Reshaping an antibody against ZraR

We begin with an antibody Fv, a heavy chain (HC) paired with a light chain (LC), which the prediction cannot place on its target with any certainty. That target is the transcriptional regulatory protein ZraR from the Burkholderia cepacia complex, possibly just one domain of it.

Here is the starting design: VH: QVQLVQSGAEVKKPGASVKVSCKASGYTFTHYFIVWVRQAPGQGLEWMGDLRIRNGAAFYSENFKGRVTMTRDTSTSTVYMELSSLRSEDTAVYYCARSDQIGQAFDHWGQGTLVTVSS VL: DIQMTQSPSSLSASVGDRVTITCQASQDISSSLSWYQQKPGKAPKLLIYYADRLEDGVPSRFSGSGSGQDYTLTISSLQPEDFATYYCLQSYGYLFTFGQGTKLEIK

And here is the target: MRSLGGEAREFASGPAFLASDVVSRTGCLICDLQMPEMDGLEVLAEMEARSLHIPTLLVTAFVSARASERVRASTALCLLEKPIDAQELEGWLARALGYG

This is the structural model for those sequences.
């Protein structure tokens, strides 16, 4: 799980990110869909409950029709299959946010 | 049941603009991207750009940046592609397609709109 | 930009033949590749996504394979209706890029 807002920060879990001092200044969140304590969709729901509208990319080990359906119904920008490099992330961010 | 129905053929002069529409039905419109792809006579497929329907964000191919604008109207489930400063090499069939950005594929296509640019 | 090179540009084959069409990317695209069939005067039709996953409703004689930079579409037993132009599409980078197409003609 990685927060982007001018520098990259890594977090071991959704609760660690949500409790951190960087939440209010995060410009983009990259988050695993499946995590032990709090999955990526639960992180999104908690951010919405706090009125935080952080652009979020979800990532997973395997993109399935079921995972895709769940993500399409959420506010997540997209769901990407790991491994993902910086170029792929930048491409999806550009599409999802409409740089221009 | 998914359908993308495009507006009819257009004939334009060099320097004009064209606006092609693509009306979507049979699915939740805001959950997908719409992409635009063109095909000049006897040539291959060329991606022009895409539009995220949920927020209206557009991303354009560098070959068309500055000349193309993609917009949507969620109340009518319709996407528009406008190409300005037309040239004879812009003569092509223009397709809209639904992008499953998660599957990264164009799974449903409109019927195509022929735009002819001639003096 | 990621360049996609299809081979061959055209081929002739007989009904029943096994046909292979390849796409080579200029860099590793991590299986972010799809295949399309286009018949004259018609819109393209999705066949394969994520390199090897068959789209619903597409006959099982179509299959995709490959990884990294090299990808293949196979038709295991060519039918008369498979007469078309085939395109690959990379969806990995900043730009979506089609291969230049492969025209499949029946002898």
């Amino acid at each position: 799980m990685r927060s982007l807002g001018g520098e990259a920060r890594e977090f071991a879990s959704g609760p660690a990110f949500l409790a951190s001092d960087v939440v209010s200044r995060t410009g983009c969140l990259i988050c695993d869909l499946q995590m032990p304590e709090m999955d990526g969709l639960e992180v999104l729901a908690e951010m919405e409950a706090r009125s935080l509208h952080i652009p979020t990319l979800l990532v997973t080990a395997f993109v399935s029709a079921r995972a895709s359906e769940r993500v399409r119904a959420s506010t997540a920008l997209c769901l990407l299959e790991k491994p993902i490099d910086a170029q792929e992330l930048e491409g999806w961010l550009a599409r999802a946010l409409g740089y221009g | 049941q998914v359908q993308l129905v495009q507006s009819g053929a257009e004939v334009k002069k060099p320097g004009a603009s064209v606006k092609v529409s693509c009306k979507a039905s049979g699915y939740t419109f805001t959950h997908y991207f719409i992409v635009w792809v063109r095909q000049a006579p006897g040539q291959g497929l060329e991606w022009m750009g895409d539009l995220r329907i949920r927020n209206g964000a557009a991303f354009y191919s560098e070959n068309f940046k500055g000349r193309v604008t993609m917009t949507r109207d969620t109340s009518t489930s319709t996407v528009y592609m406008e190409l300005s400063s037309l040239r004879s090499e812009d003569t092509a069939v223009y397709y809209c397609a639904r992008s499953d950005q998660i599957g990264q594929a164009f799974d449903h296509w409109g019927q195509g709109t022929l735009v002819t640019v001639s003096s | 930009d990621i360049q996609m090179t299809q081979s061959p540009s055209s081929l002739s084959a007989s009904v029943g033949d096994r046909v292979t069409i390849t796409c080579q990317a200029s860099q590793d695209i991590s299986s972010s590749l799809s295949w399309y069939q286009q018949k004259p005067g018609k819109a393209p039709k999705l066949l394969i996504y994520y390199a090897d996953r068959l789209e619903d409703g597409v006959p099982s004689r179509f299959s995709g394979s490959g990884s990294g930079q090299d990808y293949t579409l196979t038709i295991s037993s060519l039918q008369p209706e498979d007469f078309a132009t085939y395109y690959c599409l990379q969806s990995y980078g900043y730009l979506f890029t089609f291969g230049q197409g492969t025209k499949l003609e029946i002898k």

Nothing here is measured in a lab: every structure and every outcome is computed. Residues are numbered sequentially along each chain, not by an antibody scheme, and those marked HC or LC are the antibody's. Each design is made from, and compared with, the best one so far, which we call the parent sequence.

Take LC F96D, which trades an aromatic ring in CDR-L3 for a small acid. Without a reliable pose, we cannot say what the ring touches. This design is a poorer predicted binder. Its placement is also uncertain, so there are no contacts to explain why, and we keep the starting sequence.

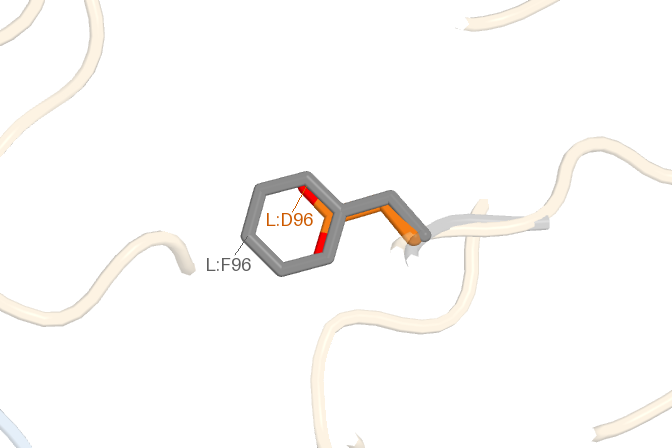
LC F96D, with the old side chain in gray laid onto the new pose and the new one in orange; target residues would be blue, but none is near enough to draw. Dashes in these pictures mark polar contacts in a single prediction; some don't hold up in repeat predictions, and the text doesn't count them.

Next comes HC I102R + LC Y50H + LC S91A, which puts a positive charge in CDR-H3, a smaller ring in CDR-L2 and an alanine in CDR-L3. None of the old residues has known partners. The combination is predicted to be harmful. The antibody still has no settled position, and we cannot divide the blame among the replacements.

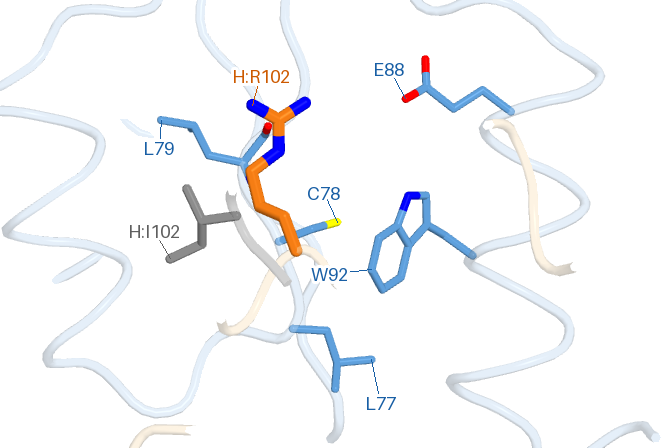
HC I102R, with the old binder laid onto the new pose, near target L77, C78, L79, E88 and W92.

LC F96G returns to the CDR-L3 phenylalanine, whose contacts remain unknown, and removes its side chain altogether. We get a poorer predicted binder, again with no dependable interface in which to look for a cause.

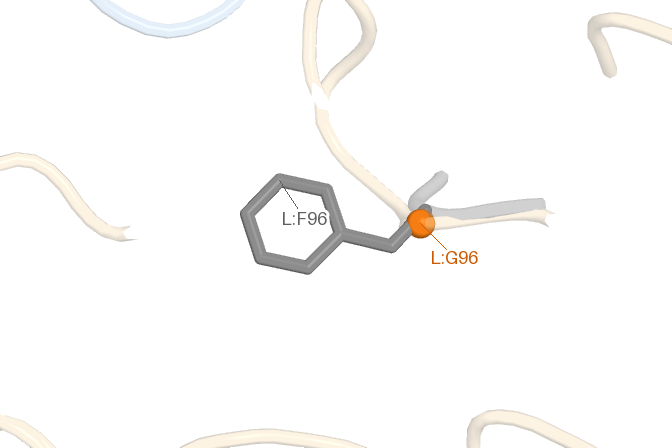
LC F96G, with the old binder laid onto the new pose and no target residue in range.

Next door, LC L95F exchanges a leucine, likewise without assigned contacts, for a larger, flat hydrophobic group. The replacement is predicted to destabilize the complex. The pose stays unresolved, and so does the reason.

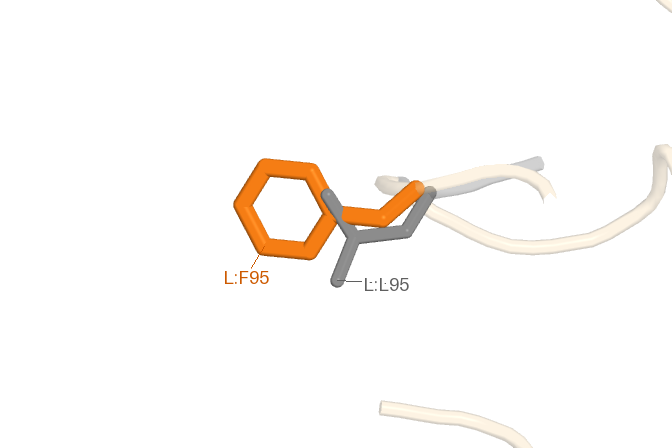
LC L95F, with the old binder overlaid on the new pose and no target residue close enough to show.

Now consider HC D100I, which turns an aspartate in CDR-H3, with no known partner, into a branched hydrocarbon. This is a far better predicted binder, and it becomes the parent sequence. The antibody now takes a definite pose, with HC I100 resting against target R72. An acid might seem the natural neighbour for arginine, but arginine also has a long nonpolar stem, and HC D107 and LC E55 already pair with its charge. Plausibly the isoleucine covers that stem while sparing the site an extra acid.

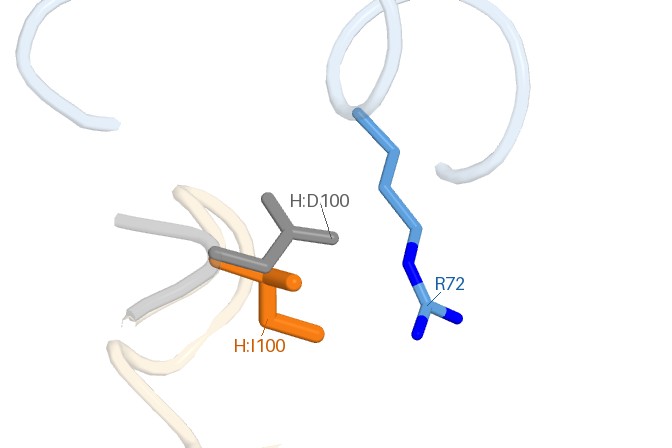
HC D100I beside target R72, with the old binder laid onto the new pose.

On that background we have HC D107E + LC S30R + LC Y49L + LC Y94W. HC D107 forms a salt bridge with target R72, while LC S30 and LC Y49 only graze target E81 and R72, respectively. LC Y94 lies against target E88, G91 and W92, and its backbone hydrogen-bonds to target E88 and R95. The set is predicted to be very harmful, and the defined pose disappears. A longer acid might misalign the salt bridge, or tryptophan might crowd the target helix, but neither is tested alone.

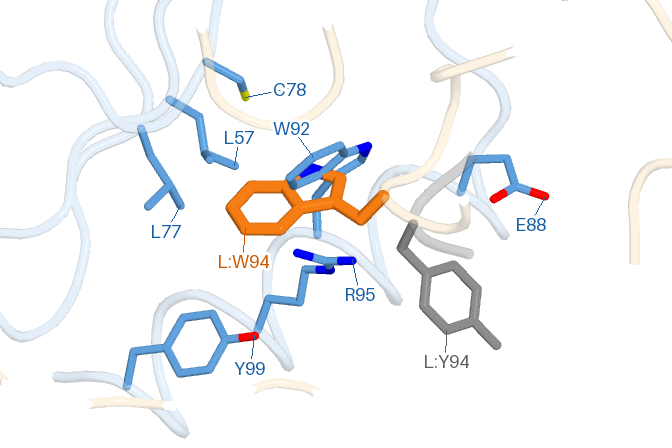
LC Y94W laid onto the earlier pose, among target residues including E88, W92, R95 and Y99.

In LC E55K + LC S91I + LC Y92I, the first replacement reverses a charge that pairs with target R72. LC S91 just brushes target W92, and LC Y92 lies against target D85 and E88, with hydrogen bonds to target D85 and W92. The result is a poorer predicted binder. The pose shifts: LC K55 and LC I91 find no lasting partner, LC I92 hardly reaches target W92, and the heavy chain's contacts rearrange. Losing the salt bridge and the tyrosine's bonds is a likely cost.

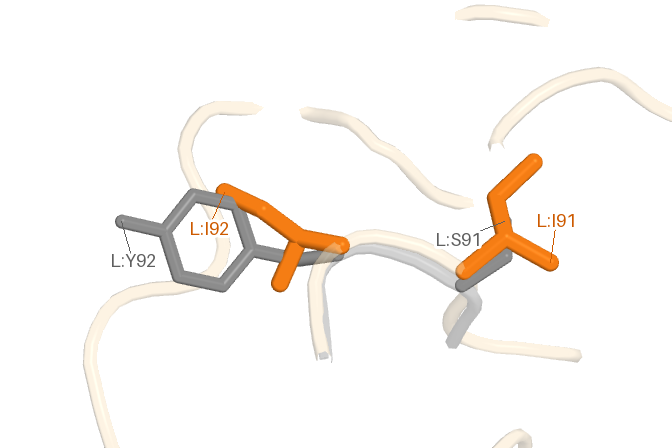
LC Y92I + LC S91I, with the old binder laid onto the new pose and no target residue near enough to draw.

Turn to HC H31R + HC N55L + HC F59L + HC I102L. The first three old residues touch target T75, Y99 and R95, in that order, and HC I102 nestles against target S68, V71 and R72. Together these replacements are predicted to destabilize the complex severely, and no reliable pose remains. Even moving a branch, from isoleucine to leucine, can spoil a close fit, though any of the four could be responsible.

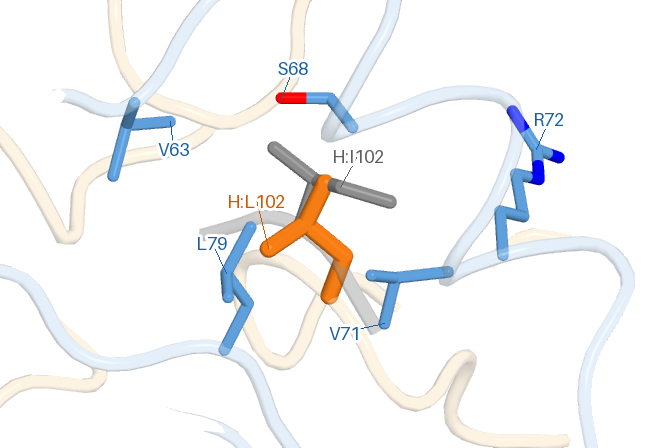
HC I102L with target V63, S68, V71, R72 and L79.

HC R52V shortens a CDR-H2 arginine that leans on target P55 and L77. It is predicted to be helpful, and we carry it forward. The valine sits against target R95, HC F33 gains contact with target W92 and R95, and HC N55 bonds to the backbone of target R95, although HC Q104 and LC Y92 lose some hydrogen bonds. Removing a bulky positive residue probably lets the target's own arginine settle in.

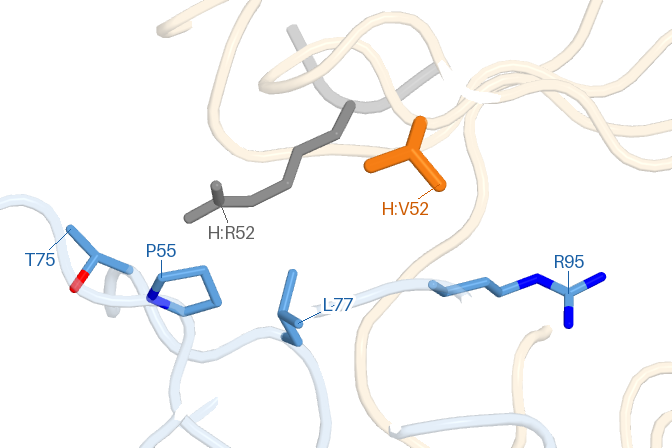
HC R52V with target P55, T75, L77 and R95.

LC Y94D puts an acid in place of a tyrosine that now rests on target G91 and R95. This design is a poorer predicted binder. The aspartate hydrogen-bonds to the backbone of target G91, and its own backbone bonds to target R95, but no salt bridge appears. Those bonds may not repay the lost packing and the cost of taking a charge out of water.

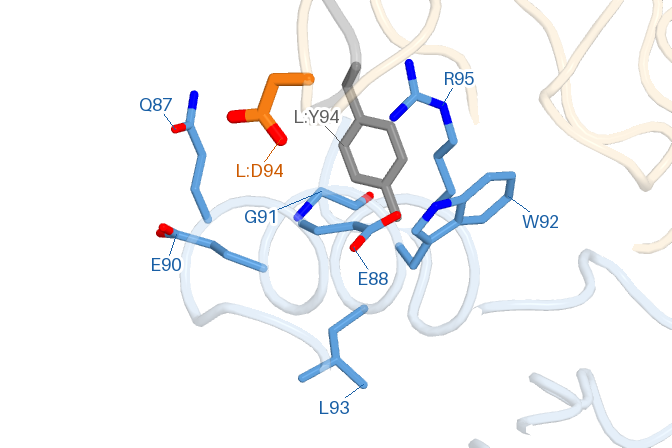
LC Y94D with target residues including E88, G91, W92 and R95.

LC Y92H offers a smaller polar ring where tyrosine hydrogen-bonds to target D85. The replacement is predicted to be harmless, with no real gain, so the parent sequence stands. Histidine keeps that bond and lies against target D85 and E88. New light-chain bonds to target Q87, E88 and R95 come with lost contacts at target V71 and S64, and the changes may simply cancel.

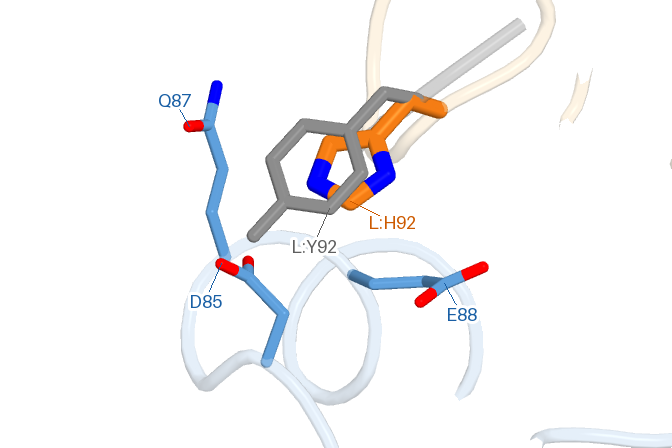
LC Y92H with target D85, Q87 and E88.

Now take HC R54G + HC Q101R + HC I102P + HC Q104R. HC R54 touches target H53, and HC Q104 touches target W92. HC Q101 fits against target V71, L77 and C78, bonds to the backbone of target S74 and A76, and pairs backbone to backbone with target L79. HC I102 covers target S68, V71, R72 and L79. We get a far poorer predicted binder, with no trustworthy pose. Proline may distort CDR-H3, and the added arginines may be too large or repel the target's own, but these effects cannot be separated.

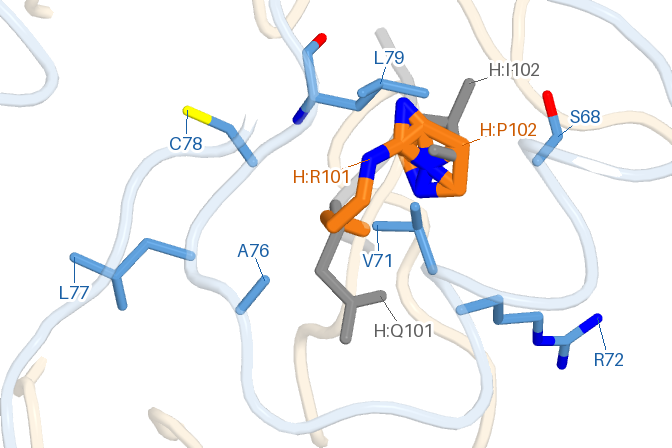
HC Q101R + HC I102P with target S68, V71, R72 and A76 through L79.

Then there is HC Q104F + LC Y92H + LC Y94T + LC F96A. Beforehand, HC Q104 meets target W92, LC Y92 bonds to target D85, LC Y94 covers target G91 and R95, and LC F96 skims target R95. The combination is predicted to stabilize the complex, and all four replacements enter the parent sequence. HC F104 lies against target W92, LC H92 keeps the bond to target D85, and LC A96 has no consistent contact. LC T94 fits against target G91, W92 and R95, bonding to that arginine through both side chain and backbone. Ring-to-ring packing and a compact hydroxyl are plausible gains, though neither is isolated, and a few hydrogen bonds elsewhere are lost.

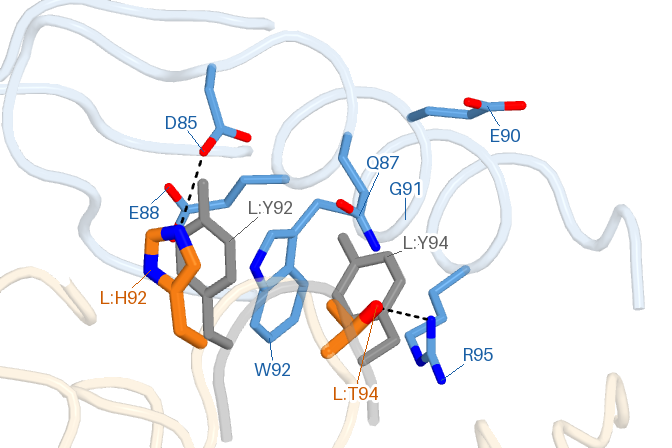
LC Y94T + LC Y92H with target residues including D85, E88, G91, W92 and R95.

LC Y49D places an acid at a framework position where tyrosine now lies against target R72. It is predicted to be very harmful. The aspartate does form a salt bridge with that arginine, but HC Q101 loses contact with it, LC R53 leaves target A65, and LC T94 loses a bond to target R95. Since target R72 already has acidic partners, a ring covering it is probably worth more than another charge.

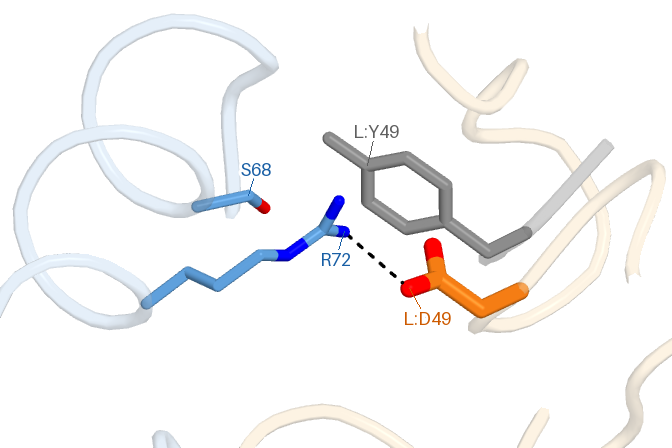
LC Y49D with target S68 and R72.

LC Y49F + LC R53Q + LC G93K takes the hydroxyl off that same tyrosine beside target R72. LC R53 bonds to the backbone of target V63 and touches target A65, while LC G93 scarcely meets target E88. This is a better predicted binder, and it becomes the parent sequence. LC F49 covers target S68 and R72, and LC Q53 keeps the arginine's contacts while adding a bond to target S68. LC K93 bonds to target Q87 and lies along target Q87 and E88, though LC H92 lets go of target D85. Each new residue gains contacts, so the benefit may be shared.

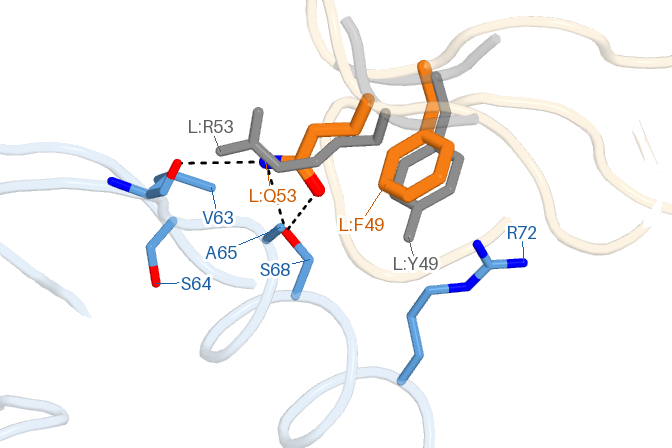
LC R53Q + LC Y49F with target V63, S64, A65, S68 and R72.

HC F104D + LC F49L + LC T94I changes the ring on target W92, the ring on target S68 and R72, and the threonine bonded to target R95. These replacements are predicted to destabilize the complex greatly. HC D104 forms a salt bridge with target R72 and no longer covers target W92, LC L49 reaches only target R72, and LC I94 keeps the backbone bond to target R95 but loses the side-chain one. Giving up both rings and the hydroxyl likely outweighs the new charge pair.

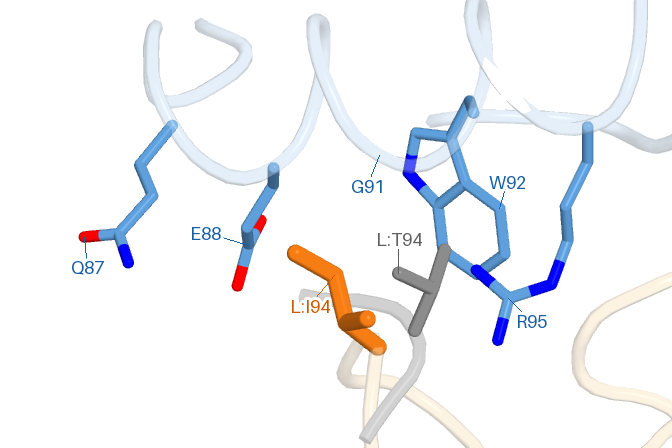
LC T94I with target Q87, E88, G91, W92 and R95.

HC S99L enlarges a CDR-H3 serine that has no regular contact with the target. The replacement is predicted to be about neutral, and it is not kept. Leucine only grazes target W92, perhaps too lightly to matter.

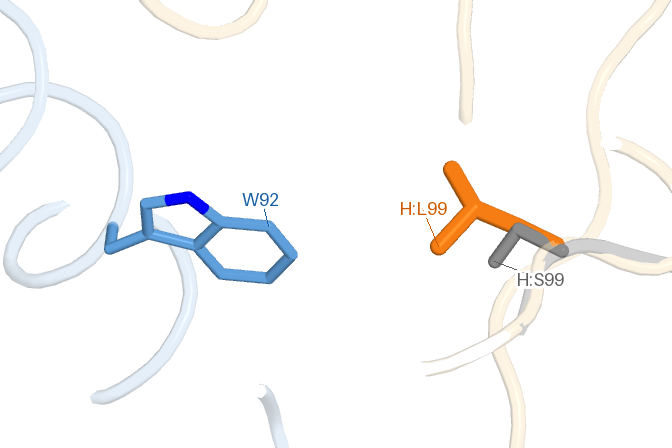
HC S99L with target W92.

The best design overall is therefore HC R52V + HC D100I + HC Q104F + LC Y49F + LC R53Q + LC Y92H + LC G93K + LC Y94T + LC F96A. It is a far better predicted binder than the start, and its interface is modelled with confidence.

Here is its sequence: VH: QVQLVQSGAEVKKPGASVKVSCKASGYTFTHYFIVWVRQAPGQGLEWMGDLVIRNGAAFYSENFKGRVTMTRDTSTSTVYMELSSLRSEDTAVYYCARSIQIGFAFDHWGQGTLVTVSS VL: DIQMTQSPSSLSASVGDRVTITCQASQDISSSLSWYQQKPGKAPKLLIFYADQLEDGVPSRFSGSGSGQDYTLTISSLQPEDFATYYCLQSHKTLATFGQGTKLEIK

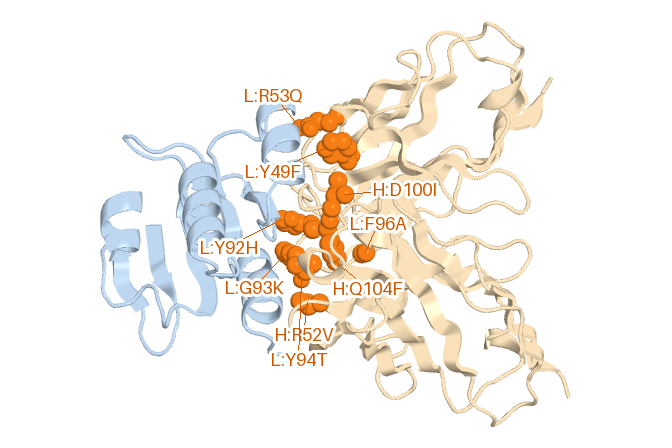
The whole final complex, with the target in pale blue, the binder in pale orange and the side chains that differ from the start as orange spheres.

So what does this target want? Around target R72, the predictions favor nonpolar cover from HC I100 and HC I102 and an aromatic ring at LC 49, with the charge met by HC D107 and LC E55. Beside that, HC Q101 ties CDR-H3 to the target backbone at S74 and L79, though it and HC I102 are only ever changed in groups. Along the target helix bearing W92 and R95, the favored design has a small hydrophobic residue at HC 52, rings at HC 33, 59 and 104, and HC D50 and the hydroxyl of LC T94 to engage the arginine. Polar residues at LC 50, 53, 92 and 93 supply further hydrogen bonds.

The predictions disfavor aspartate at HC 100, LC 49 and LC 94, even with a target arginine nearby, and they prefer valine to arginine at HC 52. Less certainly, they warn against reversing the charge at LC 55 or putting arginine or proline in the middle of CDR-H3. Once this target's arginines have their acidic partners, the predictions favor packing against them over adding more charge.